# Shaping a nanobody against a head-tail adaptor protein

A lone tryptophan sits among valines, charged side chains and a methionine on a patch of the head-tail adaptor protein from Xanthomonadaceae. This patch, built mostly from strands, was the site of a nanobody design run.

The target: MTYTAQQLRHRVTFQRLMQVVDEETGYRTEEWVRVAEAFARMDPMVGRERLLSEAIRSEEVTKFTTRWLDGITPADRLVHRGQFWNMHSVVDVGGLRREMLIYATKI

The starting nanobody: EVQLVESGGGLVQAGGSLRLSCVASGITLSSNNMAWYRQPPGNERDWVATIFNENIFYADSVKGRFTVSRDNAKNTLYLQMNSLEPEDTATYYCWDNRRSIWGQGTLVTVSS

Predicted starting complex, target first:
Amino acid sequence: MTYTAQQLRHRVTFQRLMQVVDEETGYRTEEWVRVAEAFARMDPMVGRERLLSEAIRSEEVTKFTTRWLDGITPADRLVHRGQFWNMHSVVDVGGLRREMLIYATKI
Amino acid sequence: EVQLVESGGGLVQAGGSLRLSCVASGITLSSNNMAWYRQPPGNERDWVATIFNENIFYADSVKGRFTVSRDNAKNTLYLQMNSLEPEDTATYYCWDNRRSIWGQGTLVTVSS
Repeated sequence: MTYTAQQLRHRVTFQRLMQVVDEETGYRTEEWVRVAEAFARMDPMVGRERLLSEAIRSEEVTKFTTRWLDGITPADRLVHRGQFWNMHSVVDVGGLRREMLIYATKI
Repeated sequence: EVQLVESGGGLVQAGGSLRLSCVASGITLSSNNMAWYRQPPGNERDWVATIFNENIFYADSVKGRFTVSRDNAKNTLYLQMNSLEPEDTATYYCWDNRRSIWGQGTLVTVSS
């Protein structure tokens, strides 16, 4: 298999659901806030990763690999080409804080 | 009626600085999800920074060089741009996420 330029990089953004609290009234609302962006690769799932796909009962799990982004958790959502993705896990590759793997499904 | 008006753009040499302003009317900036975007010539709009209450988030390409701030008395959002590079050339827009409203934009040109 030969990778093309289209397969090597995808722009993604990350959004966090955040609350606004009016300190005078205590009223709360929630908004999705863009907190980061990165280029990602979409890689095939291998070995143990397929167990995750079965556990979430979805055949549409996609693996995204990005540079390490401090603070991104599965509570955030990923956006790619206007499509929202639920991130089921965010894995620090080798614990080195260089790359992270994201297993996500479309919303 | 909500309006956003950007200003402060212009021509500047690489390594220089500019401060952009976004004056808002019809909303109070202190509680809003506001952002700066930019559109390089012939390209799509790129995210630059987000401000939400006390939280400020930056795109990697501008982190450490650009600073967002807010003056609640003037209901104005600022973008301080330092160490400008030719790649920063774009029309800069402020954005109110809640109402999906863009300003008219202000052009920044960075010459080498």

Nothing was measured in a lab: the structures were predicted, and each outcome was a computed judgment of the interface. Residues are numbered sequentially along each chain, with no antibody scheme.

In the starting model, the nanobody's framework residue Trp47 lay across target residues Arg34 to Glu37, while its Asp46 and Asp60 formed salt bridges with target Arg11 and Arg67. Among its binding loops, CDR2 set Phe52 and Phe57 around target Met18, and CDR3 paired Arg98 with target Glu31. Each round made swaps in the current lead, the best nanobody so far.

## Round 1

Asparagine in place of Ser31 and threonine in place of Asn33, both in CDR1, ranked far lower. Ser31 had only grazed target Val20, and Asn33 had brushed target Glu31, Trp32 and Val33. The variant could not be placed reliably, and such faint contacts do not explain why.

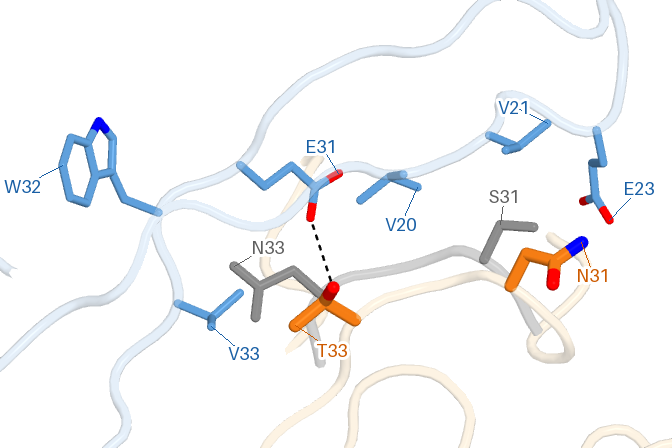
Asparagine in place of Ser31 and threonine in place of Asn33, with old side chains gray, new ones orange, and target residues including Val20 and Trp32 blue. Here and below, any dashes link polar atoms that lie close in one sampled model; the text follows the consensus of the predictions, so the two can differ.

## Round 2

Valine in place of Asn33 ranked higher and became the current lead. Where asparagine had hardly reached the surface, binder Val33 packed against the target's own Val33, plausibly a better match of nonpolar side chains.

Elsewhere, binder Asn97 gained hydrogen bonds to target Glu31 and the backbone of target Trp32, while binder Phe57 lost contact with target Val33. Some of the benefit may therefore have been indirect.

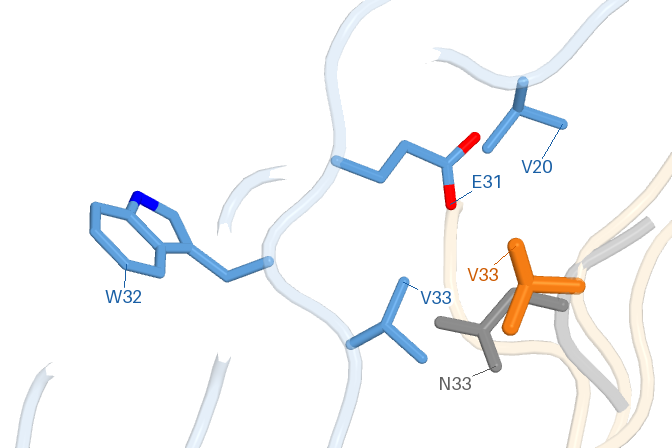
Valine in place of Asn33, with target Val20, Glu31, Trp32 and Val33.

## Round 3

With leucine in place of Phe57 in CDR2 and aspartate in place of Asn97 in CDR3, the design ranked far lower. No dependable pose emerged. Phe57 had covered target Met18 and Val35, and leucine offers less surface. Aspartate put a negative charge where Asn97 had bonded to the acidic target Glu31. Either swap could have been responsible.

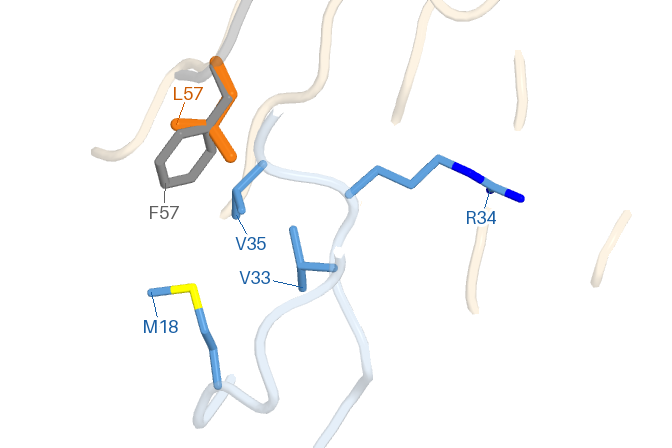
Leucine in place of Phe57, laid onto the earlier design's pose beside target Met18 and Val35.

## Round 4

Threonine in place of Ile56, tryptophan in place of Phe57 and arginine in place of Ser100 together ranked far lower. The nanobody's placement became uncertain. Of the old residues, only Phe57 had held steady contacts, with target Met18 and Val35, but that does not single it out: the other swaps might have altered the shape of CDR2 or CDR3.

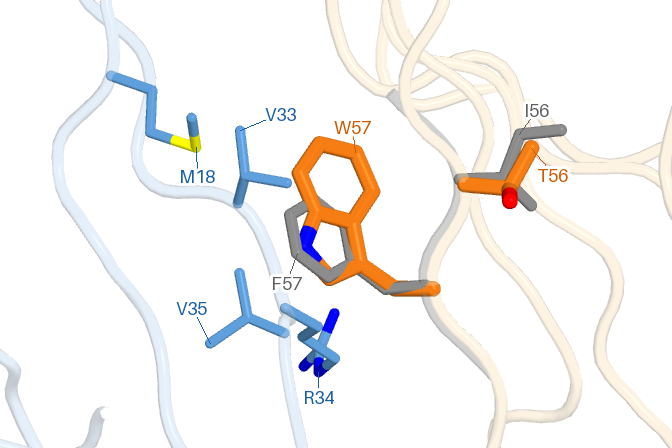
Threonine in place of Ile56 and tryptophan in place of Phe57, overlaid on the earlier pose with target Met18, Val33 and Val35.

## Round 5

This round put asparagine in place of Val33, isoleucine in place of Asn53 and lysine in place of Ser100, and it ranked lower. Binder position 33 traded its packing against target Val33 for a hydrogen bond to target Glu31. Ile53 skimmed target Gln19, and Lys100 found no steady partner.

Binder Asn55 and Phe57 gained packing with target Met18 and Val33, respectively. However, binder Thr50 slipped off target Val33, and Asn97 lost its bond to the backbone of target Trp32. This looks like a partial reversal of round 2.

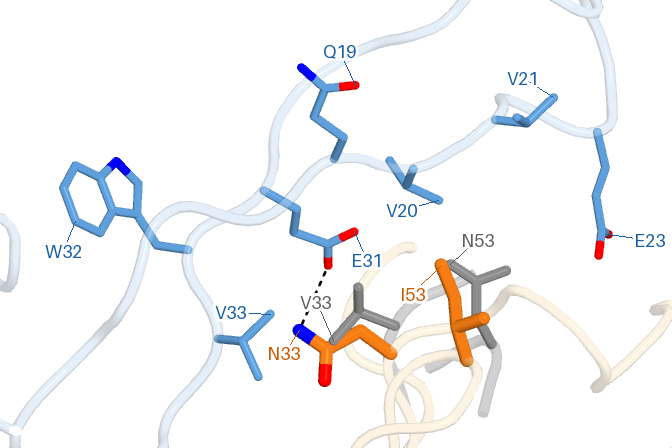
Asparagine in place of Val33 and isoleucine in place of Asn53, with target Gln19, Glu31 and Val33.

## Round 6

Pairing threonine in place of Val33 with methionine in place of Asn97 ranked far lower. The modelled complex was unreliable, leaving only chemistry as a guide. Threonine would bring a hydroxyl toward the nonpolar target Val33, and methionine cannot reproduce asparagine's hydrogen bonds to target Glu31 and Trp32.

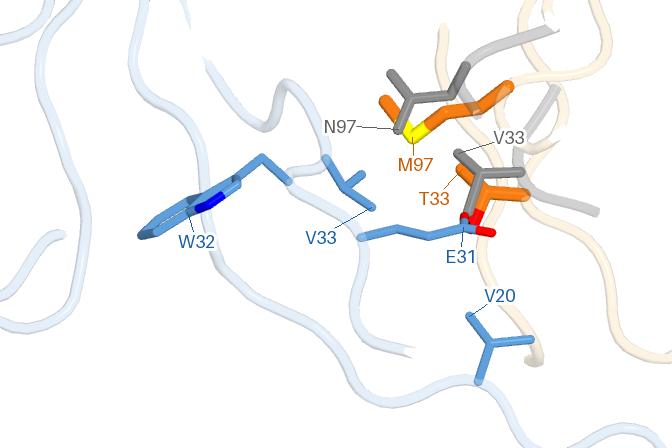
Threonine in place of Val33 and methionine in place of Asn97, with target Glu31, Trp32 and Val33.

## Round 7

Tryptophan in place of Asn53, in CDR2, ranked far lower. The asparagine had made no lasting target contact, yet this swap alone left the nanobody without a credible pose. Lost contacts cannot explain that; perhaps the large ring crowded the interface or distorted the loop.

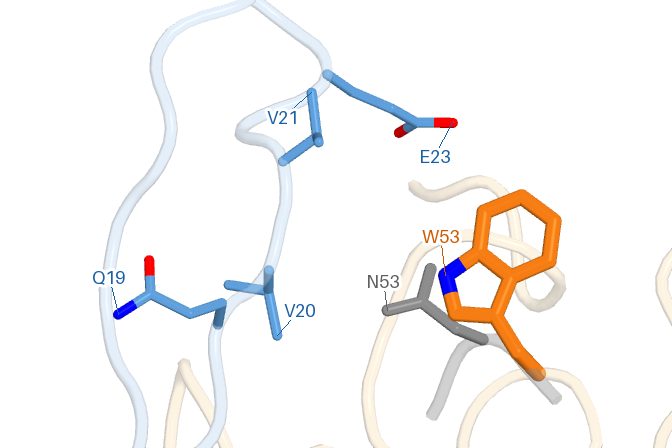
Tryptophan in place of Asn53, with target Gln19, Val20, Val21 and Glu23.

## Round 8

A design with tyrosine in place of Phe52 and serine in place of Asn97 ranked far lower. Tyr52 kept the packing against target Met18 and Val20, added target Gln19, and hydrogen bonded to that residue's backbone. The shorter Ser97 merely grazed target Glu31, giving up the bonds to it and to target Trp32. That loss seems the likelier cause, though the swaps were not separated.

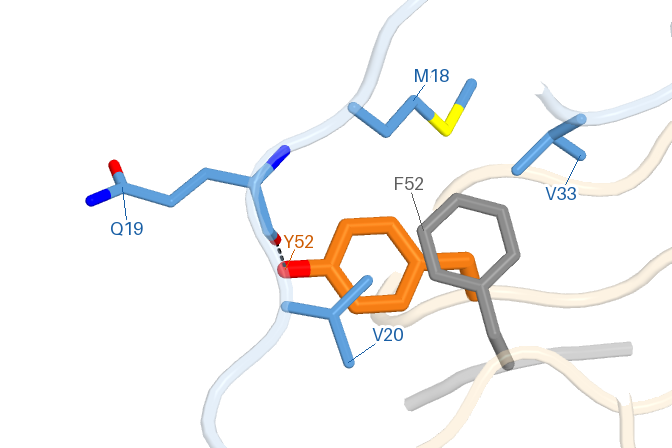
Tyrosine in place of Phe52, with target Met18, Gln19 and Val20.

## Round 9

Threonine in place of Ser30, combined with leucine in place of Phe57, ranked far lower. No convincing arrangement was found. In CDR1, Ser30 had only brushed target Glu23, whereas Phe57 had rested on target Met18 and Val35. As in round 3, losing the aromatic ring is a reasonable but unproven explanation.

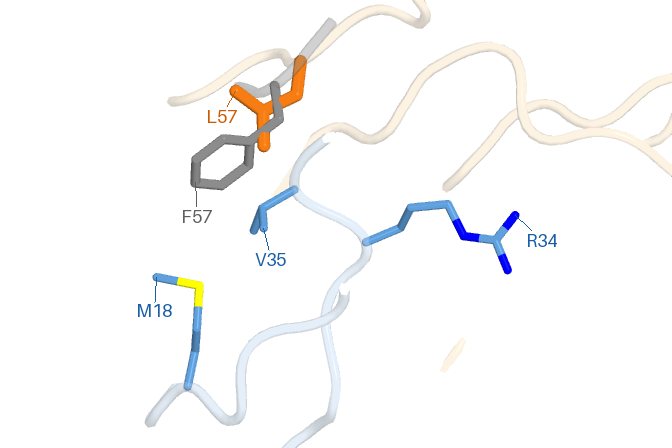
Leucine in place of Phe57, with target Met18, Arg34 and Val35.

## Round 10

Next came tyrosine in place of Ser31 and isoleucine in place of Phe57, which ranked far lower. In the current lead, Ser31 sat against target Asp22 and hydrogen bonded to it. The variant had no trustworthy pose, but tyrosine may have been too long for that bond, and branched isoleucine may have fitted poorly over target Met18 and Val35.

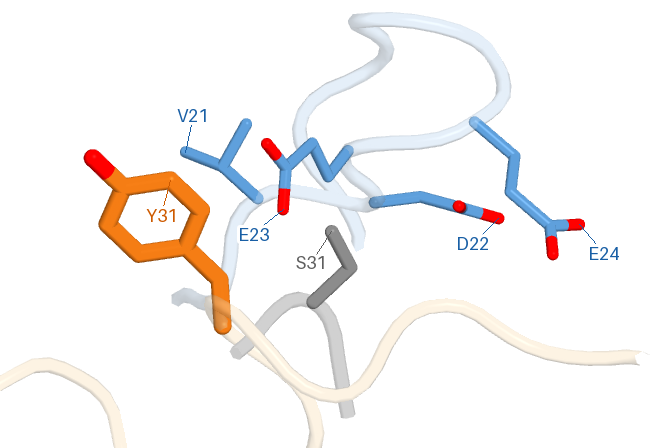
Tyrosine in place of Ser31, with target Val21, Asp22, Glu23 and Glu24.

## Round 11

With leucine in place of Phe52 and tryptophan in place of Phe57, the nanobody ranked higher, and both swaps were carried forward. Leu52 preserved the packing against target Met18 and Val20. Trp57 lay on target Val33 and Val35, where phenylalanine had covered Met18 and Val35.

Shrinking one side chain while enlarging the other may have fitted CDR2 better to this hydrophobic patch. Trp57 had also appeared in round 4, so the accompanying swaps evidently mattered.

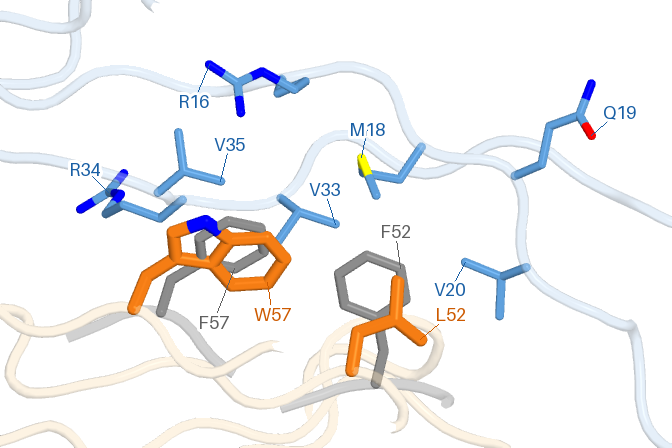
Leucine in place of Phe52 and tryptophan in place of Phe57, with target Met18, Val20, Val33 and Val35.

## Round 12

Glycine in place of Ser31 ranked about level, so the current lead stayed. By now the serine only skimmed target Val20, Val21 and Glu23, and glycine still brushed the valines, suggesting that the side chain contributed little. A new salt bridge between binder Arg99 and target Glu24 brought no evident net gain.

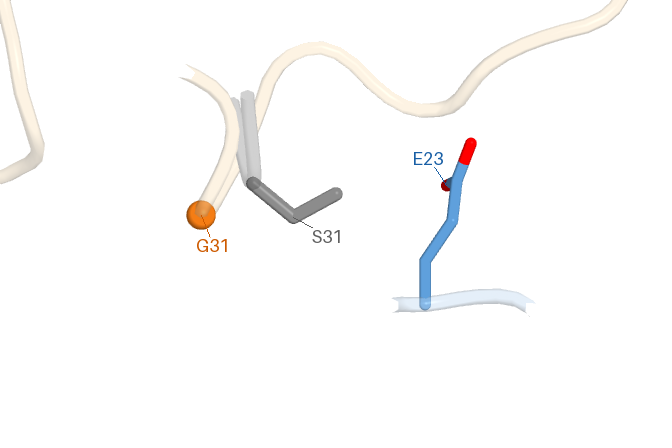
Glycine in place of Ser31, with target Glu23.

## Round 13

Glycine in place of Ser31, glutamine in place of Asn32 and glutamate in place of Ser100 together ranked higher and became the current lead. Gln32 hydrogen bonded to the backbone of target Val21, where the shorter asparagine had made no steady contact. Gly31 lightly touched target Val20 and Val21, and binder position 100 still had no partner.

Since glycine alone had changed little, glutamine's extra reach is an appealing explanation, although Glu100 may also have contributed.

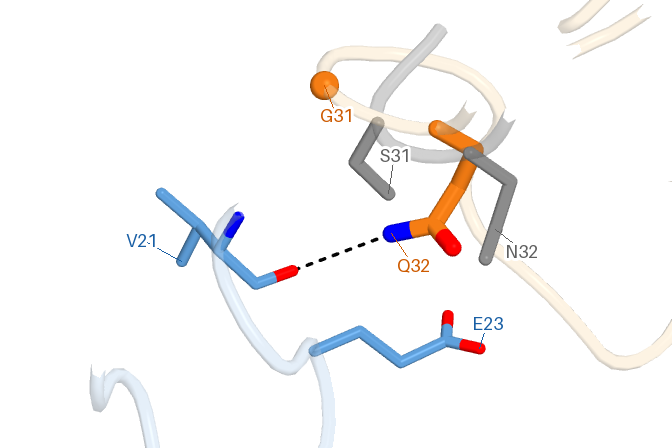
Glycine in place of Ser31 and glutamine in place of Asn32, with target Val21 and Glu23.

## Round 14

The combination of threonine in place of Gly31, methionine in place of Leu52 and glutamate in place of Asn97 ranked far lower. Its position on the target was unresolved. Glutamate may have repelled target Glu31, formerly Asn97's partner. Threonine could also have constrained CDR1, or methionine disturbed the packing against target Met18 and Val20.

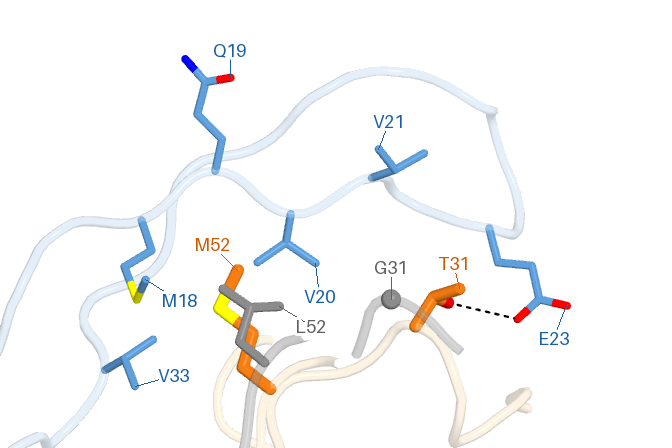
Threonine in place of Gly31 and methionine in place of Leu52, with target Met18, Val20 and Val21.

## Round 15

Tryptophan in place of Leu52 and tyrosine in place of Arg98 ranked far lower. Trp52 still lay against target Met18 and Val20 and added Gln19. Arg98 had formed salt bridges with target Asp22 and Glu31 and a hydrogen bond to target Thr29, while Tyr98 simply leaned on Thr29 and Glu31. Losing the positive charge between those acids probably hurt.

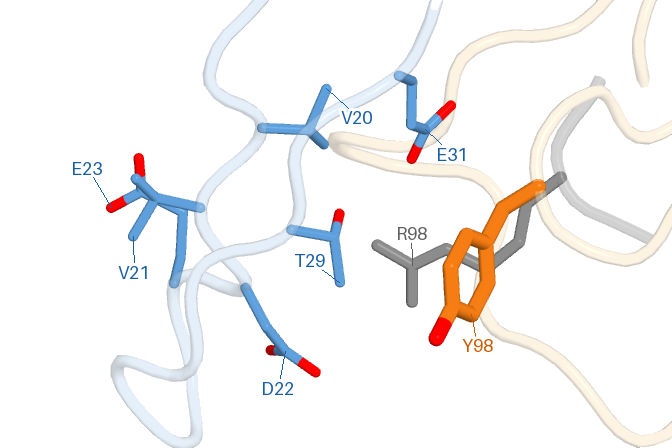
Tyrosine in place of Arg98, with target Asp22, Thr29 and Glu31.

## Round 16

On its own, glutamate in place of Val33 ranked far lower. The prediction settled on no reliable complex. The swap likely cost the nonpolar contact with target Val33 and pushed a negative charge toward target Glu31.

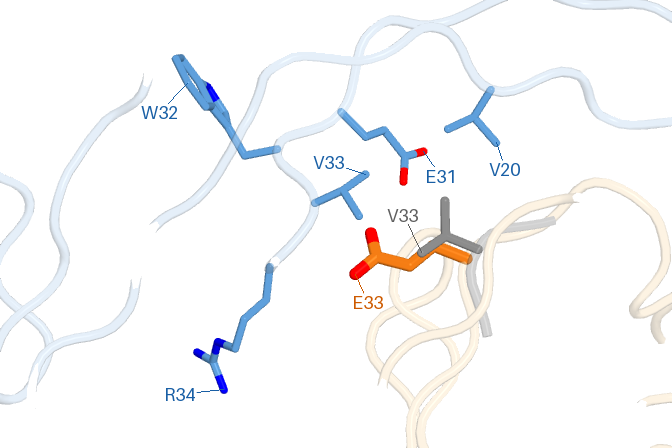
Glutamate in place of binder Val33, with target Glu31, Trp32 and Val33.

## Round 17

With tyrosine in place of both Gly31 and Arg98, the design ranked far lower. Tyr31 packed against target Glu23, where glycine had only grazed target Val20 and Val21. Tyr98 touched target Glu31 but lacked arginine's salt bridges and its bond to target Thr29. Together with round 15, this points toward the missing arginine, though neither round isolated it.

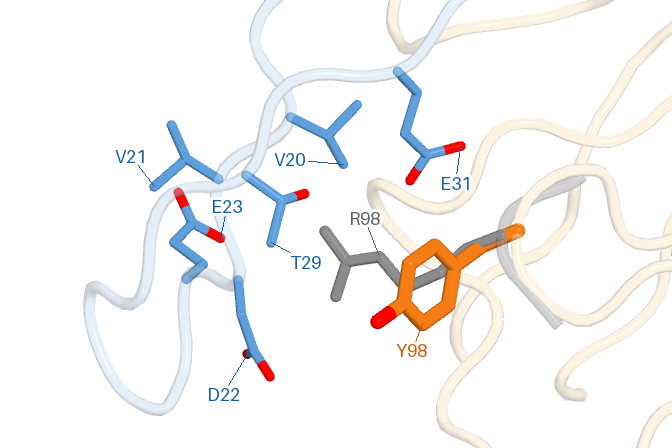
Tyrosine in place of Arg98, with target Asp22, Glu23, Thr29 and Glu31.

## The best design

The round 13 design was the best overall, ranking far higher than the start with a confidently predicted interface. It carried six swaps, giving Gly31, Gln32, Val33, Leu52, Trp57 and Glu100.

Its sequence: EVQLVESGGGLVQAGGSLRLSCVASGITLSGQVMAWYRQPPGNERDWVATILNENIWYADSVKGRFTVSRDNAKNTLYLQMNSLEPEDTATYYCWDNRREIWGQGTLVTVSS

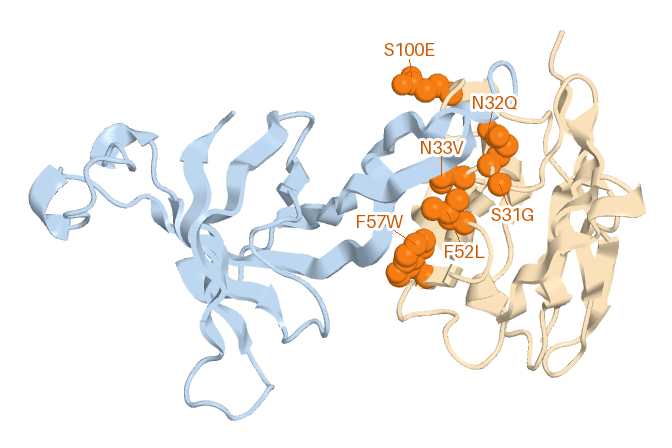
The whole final complex, with the target pale blue, the nanobody pale orange, and side chains that differ from the start as orange spheres.

## What this target wants from a binder

The predictions favor nonpolar cover for target Met18, Val20, Val33 and Val35. Valine at binder position 33 has the cleanest evidence, having improved the ranking alone. Leucine at 52 and tryptophan at 57 were favored as a pair, with Trp57 also reaching target Met18 in the final model.

Beside that patch, they favor well-matched polar groups. Binder Arg98 supplies a positive charge for target Asp22 and Glu31, and Asn97 offers a neutral amide to target Glu31 and the Trp32 backbone. Binder Gln32 and Thr50 hydrogen bond to the target backbone at Val21 and Arg34. In the framework, Trp47 covers target Arg34 to Glu37, while Asp46 and Asp60 pair with target Arg11 and Arg67, though neither these positions nor Thr50 were varied.

The predictions argue most directly against glutamate at binder position 33 and tryptophan at 53. Designs that replaced Asn97 or Arg98, or put leucine or isoleucine at 57, also ranked far lower, always alongside other swaps. The favored course is to keep that amide, that charge and an aromatic ring at 57 while refining the hydrophobic fit around them.